# Fitting a helical minibinder to the sulfurtransferase TusC

This site on TusC, a sulfurtransferase from Saccharospirillaceae, posed a problem of mixed chemistry: hydrophobic side chains lay close to acidic and basic ones. A binder had to cover the nonpolar surface without burying a charge that lacked a partner. The structures here were all modelled, so every effect on binding is a prediction.

Target sequence: MNTFETLILVTAAPYQQRRSEEILEAIMSLALFDRDHAVIFWDQGLGWLTPDQQPANGKSLSRQLEALPLYGSDSLFFCLEHRDLVLGDQPIADQVEPLGLTAIAELMRQSRYVEVF

Starting binder, 93 residues: MKKYEEVLKEVEEEIKNGDEEFKKKYEKIYKELEEAYEKAKNLKEYLLGLSKIIAKSMGESAKENSPKAFEILDLLIELQLEIYKLYKEEKKQ

Predicted complex (target, then binder):
Amino acid sequence: MNTFETLILVTAAPYQQRRSEEILEAIMSLALFDRDHAVIFWDQGLGWLTPDQQPANGKSLSRQLEALPLYGSDSLFFCLEHRDLVLGDQPIADQVEPLGLTAIAELMRQSRYVEVF
Amino acid sequence: MKKYEEVLKEVEEEIKNGDEEFKKKYEKIYKELEEAYEKAKNLKEYLLGLSKIIAKSMGESAKENSPKAFEILDLLIELQLEIYKLYKEEKKQ
Repeated sequence: MNTFETLILVTAAPYQQRRSEEILEAIMSLALFDRDHAVIFWDQGLGWLTPDQQPANGKSLSRQLEALPLYGSDSLFFCLEHRDLVLGDQPIADQVEPLGLTAIAELMRQSRYVEVF
Repeated sequence: MKKYEEVLKEVEEEIKNGDEEFKKKYEKIYKELEEAYEKAKNLKEYLLGLSKIIAKSMGESAKENSPKAFEILDLLIELQLEIYKLYKEEKKQ
């Protein structure tokens, strides 16, 4: 299993005012400065990962996530055990890979920095 | 559930064996763990409650960065895995 210097754990639901902007800014900062990182979606954060989001202001978080690999953020994961609980049978974006709870805990132990949103 | 009771006792012991700073930080997590079991009406509701508690434990573990903090996180993750197994078994029936 690959390890990462920095983990960004996204636990907050999407579209919560400035919180979503803060999360994207943190990820983009790591990507644009070539910092070794991964992003892990957790609990209500899995809401970021569904397709066909139509927010009132027109900015789709799922489309912004699709752009992340172009900027160097291509290690994107979600917590496998939370999928059924949070999303039911809804689809999840193809570029985000499942990780089990045990694997996530091990990544946290091996990372220098963990940021939880 | 016997697994829940075992985990609750182990978490309490880890907190009590910590210094006063550690106890203050983790007291809220322990209280929320007790409340999550008491208030959940089914396994799904319990798992969702645990997910929020684990997120808080992950945040505190990152700040604390100590063996005790990671031990508590591991106990909570083991608990969620056991409850998730029961939940999946219920759905098969």

The binder met the site with helices 3 and 4. Each step applied its swaps to the baseline, the best design up to that point.

## Step 1: I77→K, L81→A, Y87→F

These helix 4 swaps came out far behind in the prediction, with no reliable placement on the target. I77 had rested on target L101 and A105, L81 on target E81 and L101, and Y87 on target L85. Adding a charge and shortening a side chain probably undermined the hydrophobic packing around target L101.

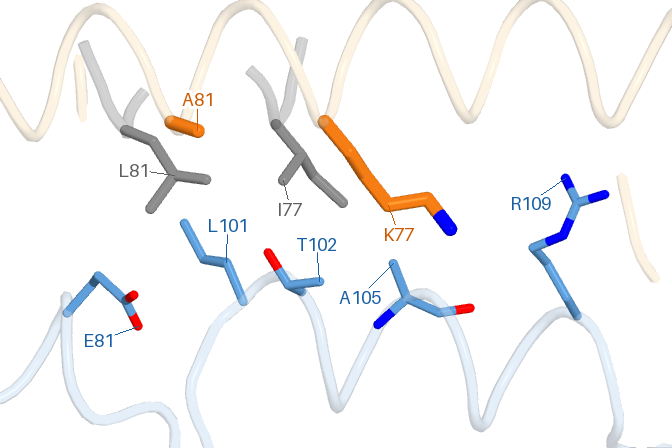
I77→K and L81→A near target E81, L101 and A105, with old side chains in gray, new ones in orange and target residues in blue. Each close-up shows one of several predicted models, with close polar atoms joined by dashes; only those that persist from model to model count as bonds in the text.

## Step 2: G59→N, F70→V, D74→E

The modelled interface held about level, and the baseline stayed. N59 packed against target V116, which glycine had only grazed, while V70 gave up most of the phenylalanine's contact with target R109. E74 preserved the salt bridge to that arginine. The gain and loss may have cancelled.

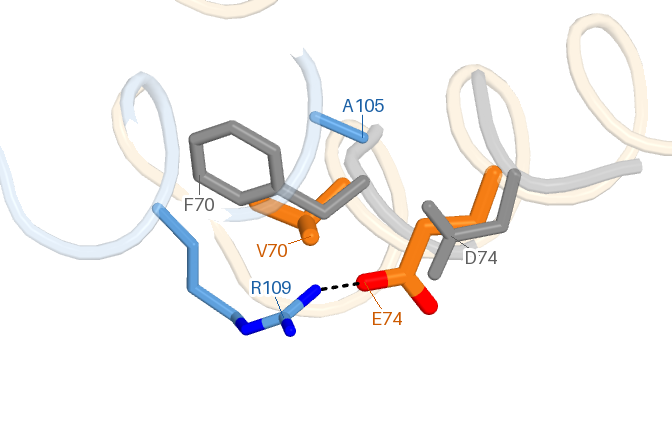
D74→E and F70→V beside target A105 and R109.

## Step 3: A62→H, P67→E

The modelled interface improved, and both swaps entered the baseline. In helix 3, A62 had packed only on target V114. Histidine kept that contact, reached target Y113 and hydrogen-bonded to the target's S111 backbone, while packing shifted elsewhere. A ring that can both pack and hydrogen-bond plausibly suits this strand edge. Position 67 had no lasting target contact either way, though an indirect contribution remained possible.

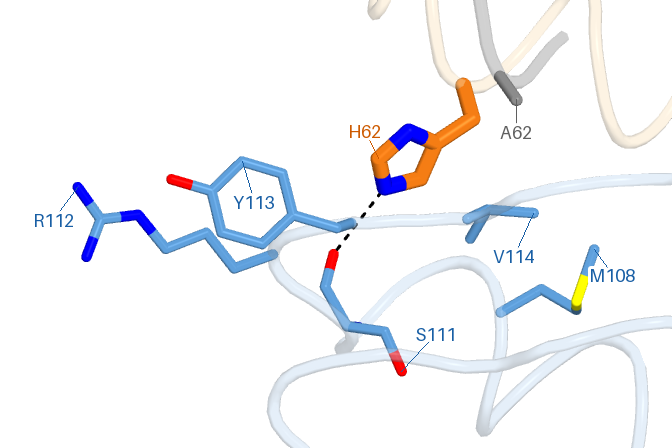
A62→H with target S111, Y113 and V114.

## Step 4: S51→D, I54→F

This pair fell far behind in the prediction. S51 had hydrogen-bonded to target D43, and aspartate put a like charge beside it, a likely source of repulsion despite a new hydrogen bond to target H82. F54 packed on target W42 as isoleucine had, but binder A55 lost that tryptophan, and Q80 lost its bond to target H82.

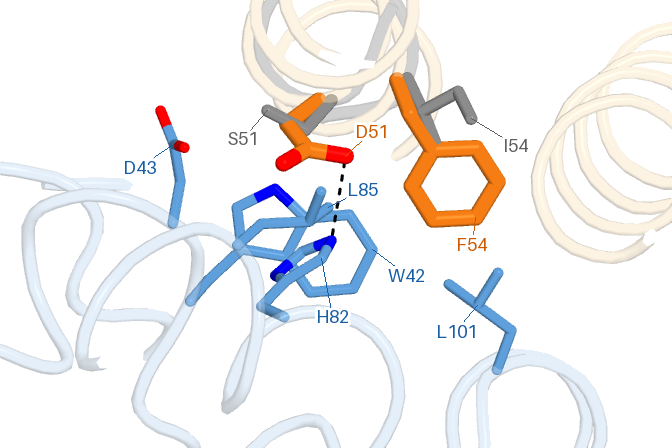
S51→D and I54→F near target W42, D43 and H82.

## Step 5: L48→A, S51→A, Y87→W

The trio came out ahead in the prediction and became the baseline. A48 largely withdrew from target L85. A51 gave up the serine's hydrogen bond to target D43 but kept its backbone bond to target W42.

In helix 4, W87 covered target D84 as well as L85, which tyrosine had already reached. Target D84 also gained a hydrogen bond from binder Y84 and a salt bridge from K91. Trimming helix 3 while enlarging the ring may have seated this end better, but no swap was tested alone.

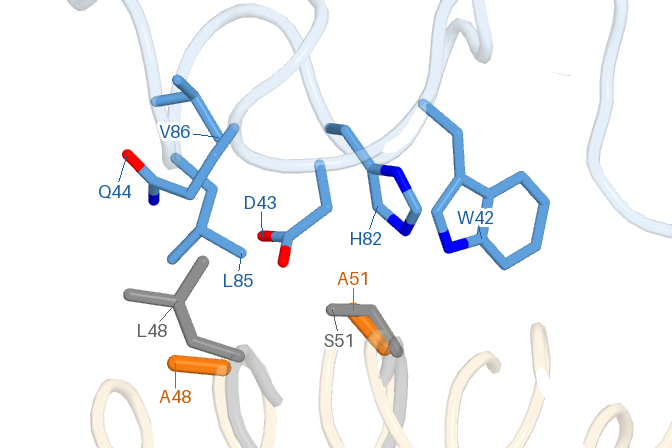
S51→A and L48→A near target W42, D43 and L85.

## Step 6: M58→V, Y84→H, K88→R

The modelled interface deteriorated. M58 had reached target W42, I104 and A105, whereas the shorter valine met target M108 and V114. H84 traded the tyrosine's hydrogen bond to target D84 for one to the target's E81 backbone. R88 failed to keep the lysine's salt bridge to target D84, despite carrying the same charge.

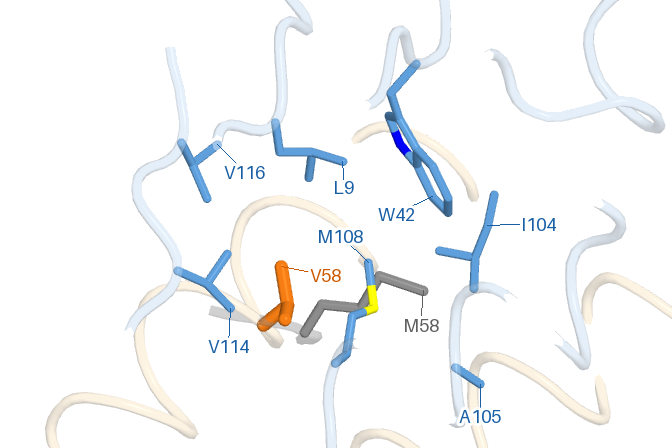
M58→V among target W42, I104, A105, M108 and V114.

## Step 7: H62→K, I77→W

The prediction put this variant far behind. K62 hydrogen-bonded to the target's M108 and S111 backbone but lost the histidine's packing on target Y113. W77 pressed against target W42, L101, I104 and A105, where isoleucine had made only light contact. Binder M58 meanwhile lost target I104 and A105, suggesting that the large ring displaced useful packing.

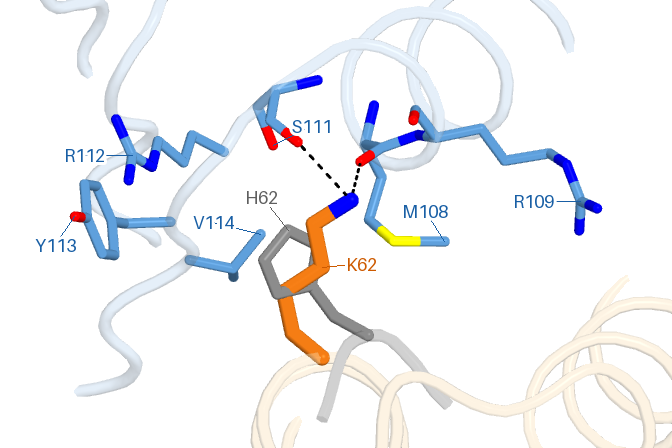
H62→K with target M108, S111, Y113 and V114.

## Step 8: A51→M, F70→Y, L81→Q

Here the modelled interface deteriorated sharply. M51 reached further than alanine, to target H82 and L85. Y70 added target M108 but lost the backbone hydrogen bond to target R109, and polar Q81 only brushed the target E81 and L101 surface that leucine had covered. Binder Q80 also lost its bond to target H82, possibly crowded by the methionine.

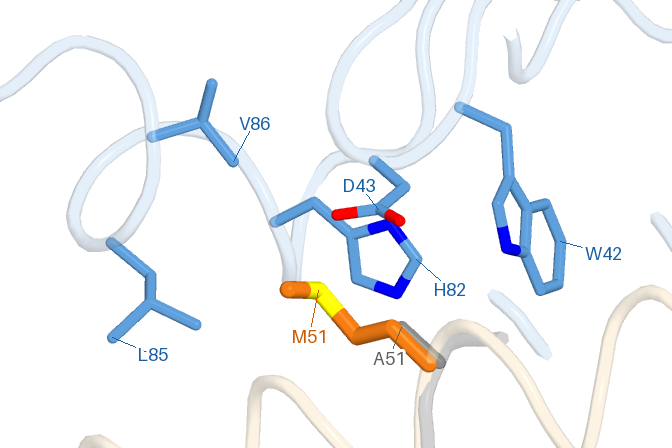
A51→M near target W42, D43, H82 and L85.

## Step 9: I54→V, H62→M

These swaps landed far behind in the prediction. V54 still met target W42, with a smaller side chain. M62 kept target M108 and V114 but lost Y113, and could not replace the histidine's hydrogen bond to target S111. Farther away, binder Y84 and K91 lost their bonds to target D84.

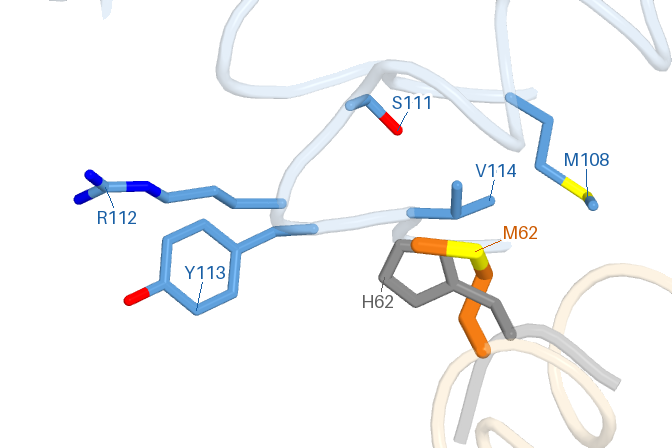
H62→M beside target M108, S111, Y113 and V114.

## Step 10: L47→V, A48→I, K52→S

A large deterioration followed in the modelled interface. V47 still packed on target L85, and I48 now did too. However, the short, neutral S52 could not maintain the lysine's salt bridge to target D43, and K91 lost its bridge to target D84. The extra hydrophobic contact apparently did not compensate.

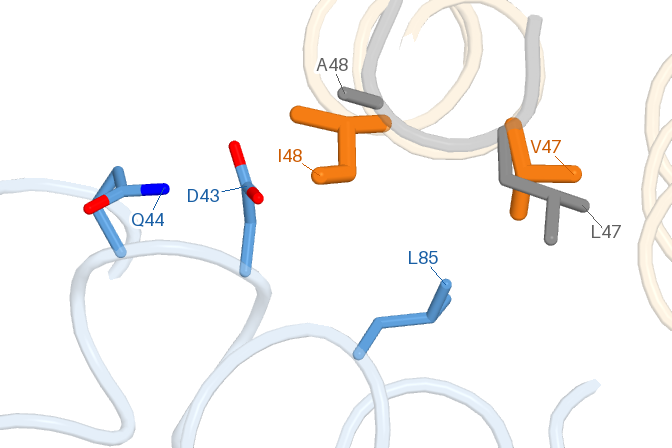
A48→I and L47→V near target D43 and L85.

## Step 11: Q80→L, W87→N, K88→Y

This set finished far behind in the prediction, its binding position uncertain. The swaps removed the amide that bonded to target H82, the ring covering target D84 and L85, and a positive partner for D84. Those combined losses probably loosened helix 4.

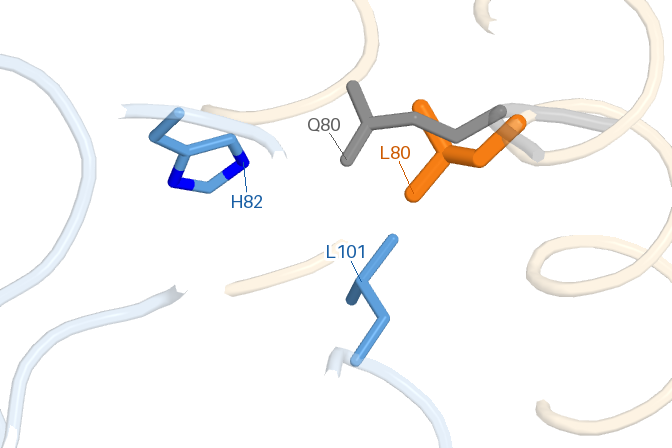
Q80→L near target H82 and L101, with the variant laid onto the earlier design's pose.

## Step 12: K52→R, A55→K, L73→M

The modelled interface deteriorated greatly. R52 barely reached target D43, losing the salt bridge. K55 left the alanine's contact with target W42 for target T11 and V116, neither of which could balance its charge. M73 packed on target A105 and M108 where leucine had hardly touched, but the variant failed to benefit overall.

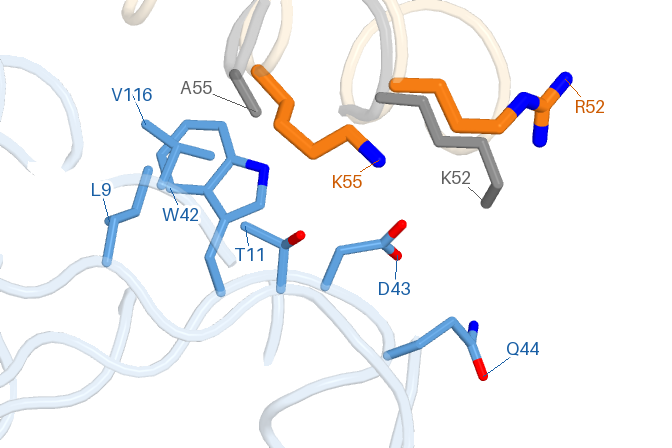
A55→K and K52→R near target T11, W42, D43 and V116.

## Step 13: L33→A, G59→K

The pair came out behind in the prediction. K59 gained packing on target V116, and position 33 in helix 2 remained clear of the target, so the contacts did not explain the result. A charge beside valine or weaker packing within the binder could have contributed.

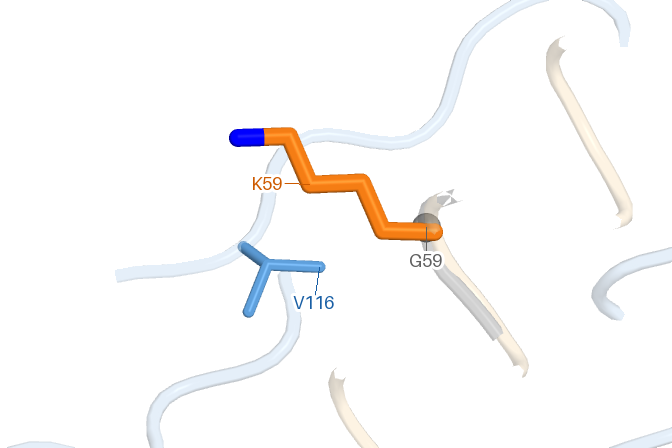
G59→K beside target V116.

## Step 14: L47→R, M58→L, K88→A

The prediction placed this design far behind and offered no dependable complex. Arginine put a charge where L47 had packed on target L85, and alanine removed the K88 salt bridge to target D84. Branched leucine may also have fitted less well than methionine among target W42, I104 and A105.

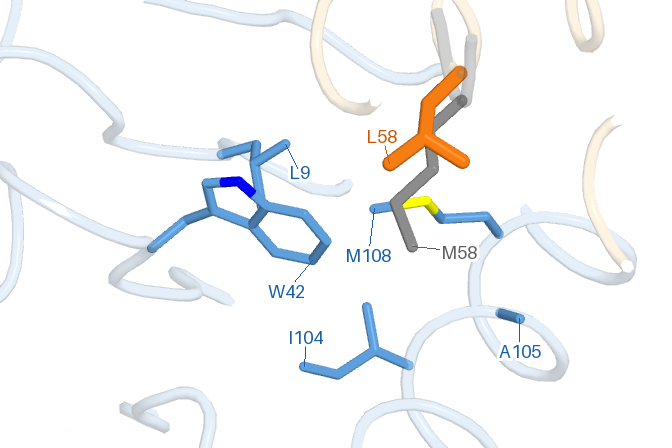
M58→L among target W42, I104 and A105.

## Step 15: L73→Y, L81→P, Y84→M

The modelled interface deteriorated severely, leaving no trustworthy pose. Proline probably disrupted helix 4 where L81 had met target E81 and L101. Methionine lacked the hydroxyl that Y84 offered target D84, and Y73 added bulk where leucine had grazed target A105.

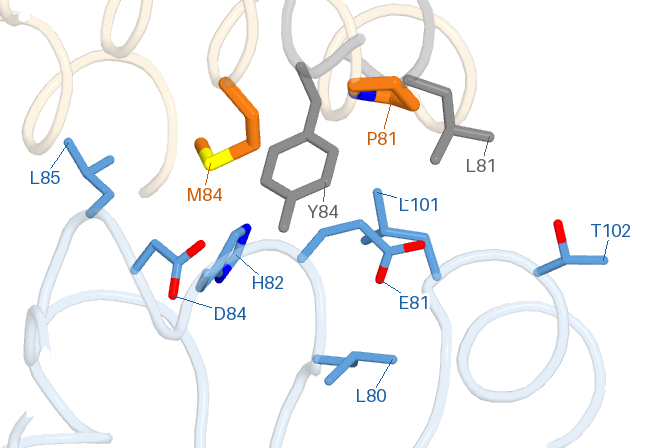
Y84→M and L81→P near target E81, D84 and L101.

## Step 16: L47→E, I54→K, Y84→M

This variant trailed far behind in the prediction and could not be placed with confidence. Charges replaced the hydrophobic side chains facing target L85 and W42, where burial would probably be costly. The tyrosine hydroxyl that bonded to target D84 was also gone.

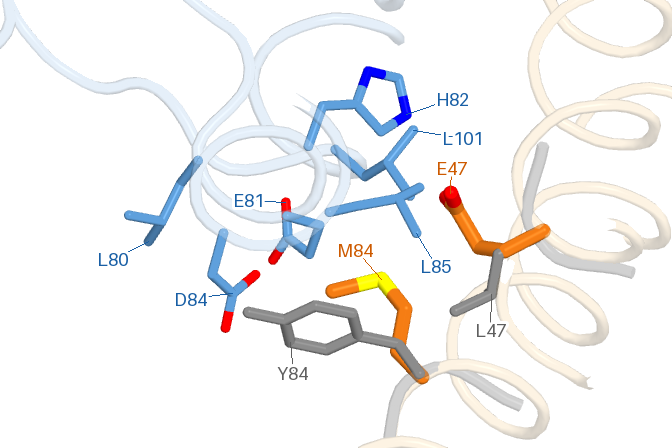
Y84→M and L47→E near target E81, D84 and L85, with the variant laid onto the earlier design's pose.

## Step 17: D74→G, Y84→E

With these swaps the modelled interface deteriorated. G74 lost the salt bridge to target R109, and E84 put a negative charge close to target E81. Binder K88 and K91 both lost their bridges to target D84, consistent with repulsion unsettling this acidic patch.

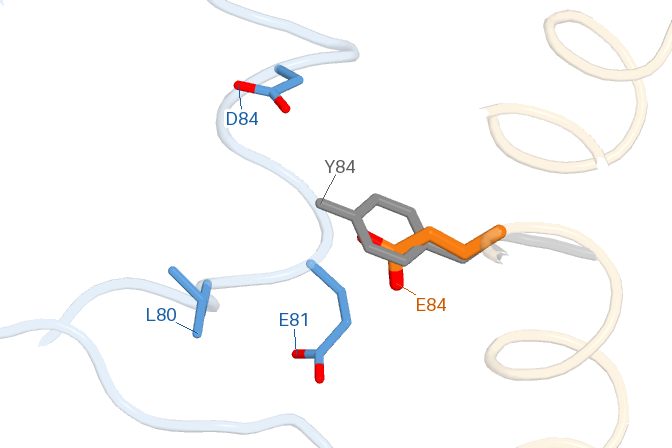
Y84→E beside target E81 and D84.

## The final design and what TusC asks of a binder

The best design was the baseline from step 5, carrying L48→A, S51→A, A62→H, P67→E and Y87→W. It came out ahead of the start in the prediction, with a confidently modelled interface.

Final sequence: MKKYEEVLKEVEEEIKNGDEEFKKKYEKIYKELEEAYEKAKNLKEYLAGLAKIIAKSMGESHKENSEKAFEILDLLIELQLEIYKLWKEEKKQ

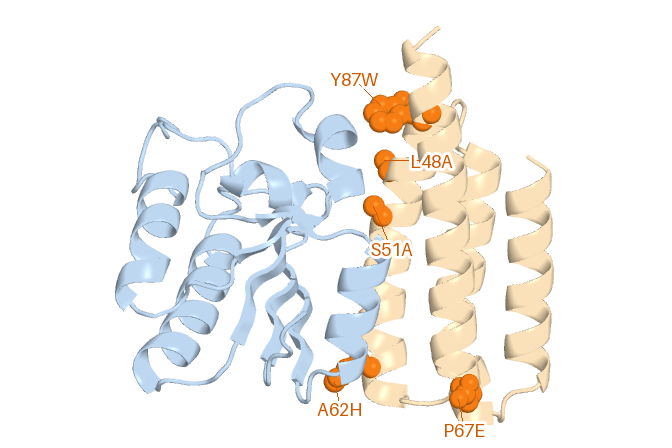
The whole final complex, with the target in pale blue, the binder in pale orange and side chains that differ from the start as orange spheres.

Because swaps came in groups, preferences at single positions remain inferences. The predictions favored a hydrophobic centre: binder I54, A55 and M58 on target W42, L47 on target L85, and L81 on target L101. They favored small side chains at binder positions 48 and 51, and histidine at 62 to combine strand packing with a bond to the target's S111 backbone.

Around that centre, they favored matched polar partners: binder K52 for target D43, an acid at 74 for target R109, and Q80 for target H82. Target D84 was best served by binder Y84, K88 and K91, with W87 covering it and neighbouring L85.

The predictions disfavored designs with acids facing target D43 or E81, charges on the hydrophobic patches, a bulky ring at binder position 77, or proline within helix 4. Even arginine in place of lysine lost the modelled salt bridges at binder positions 52 and 88, so reach and geometry need to match along with charge.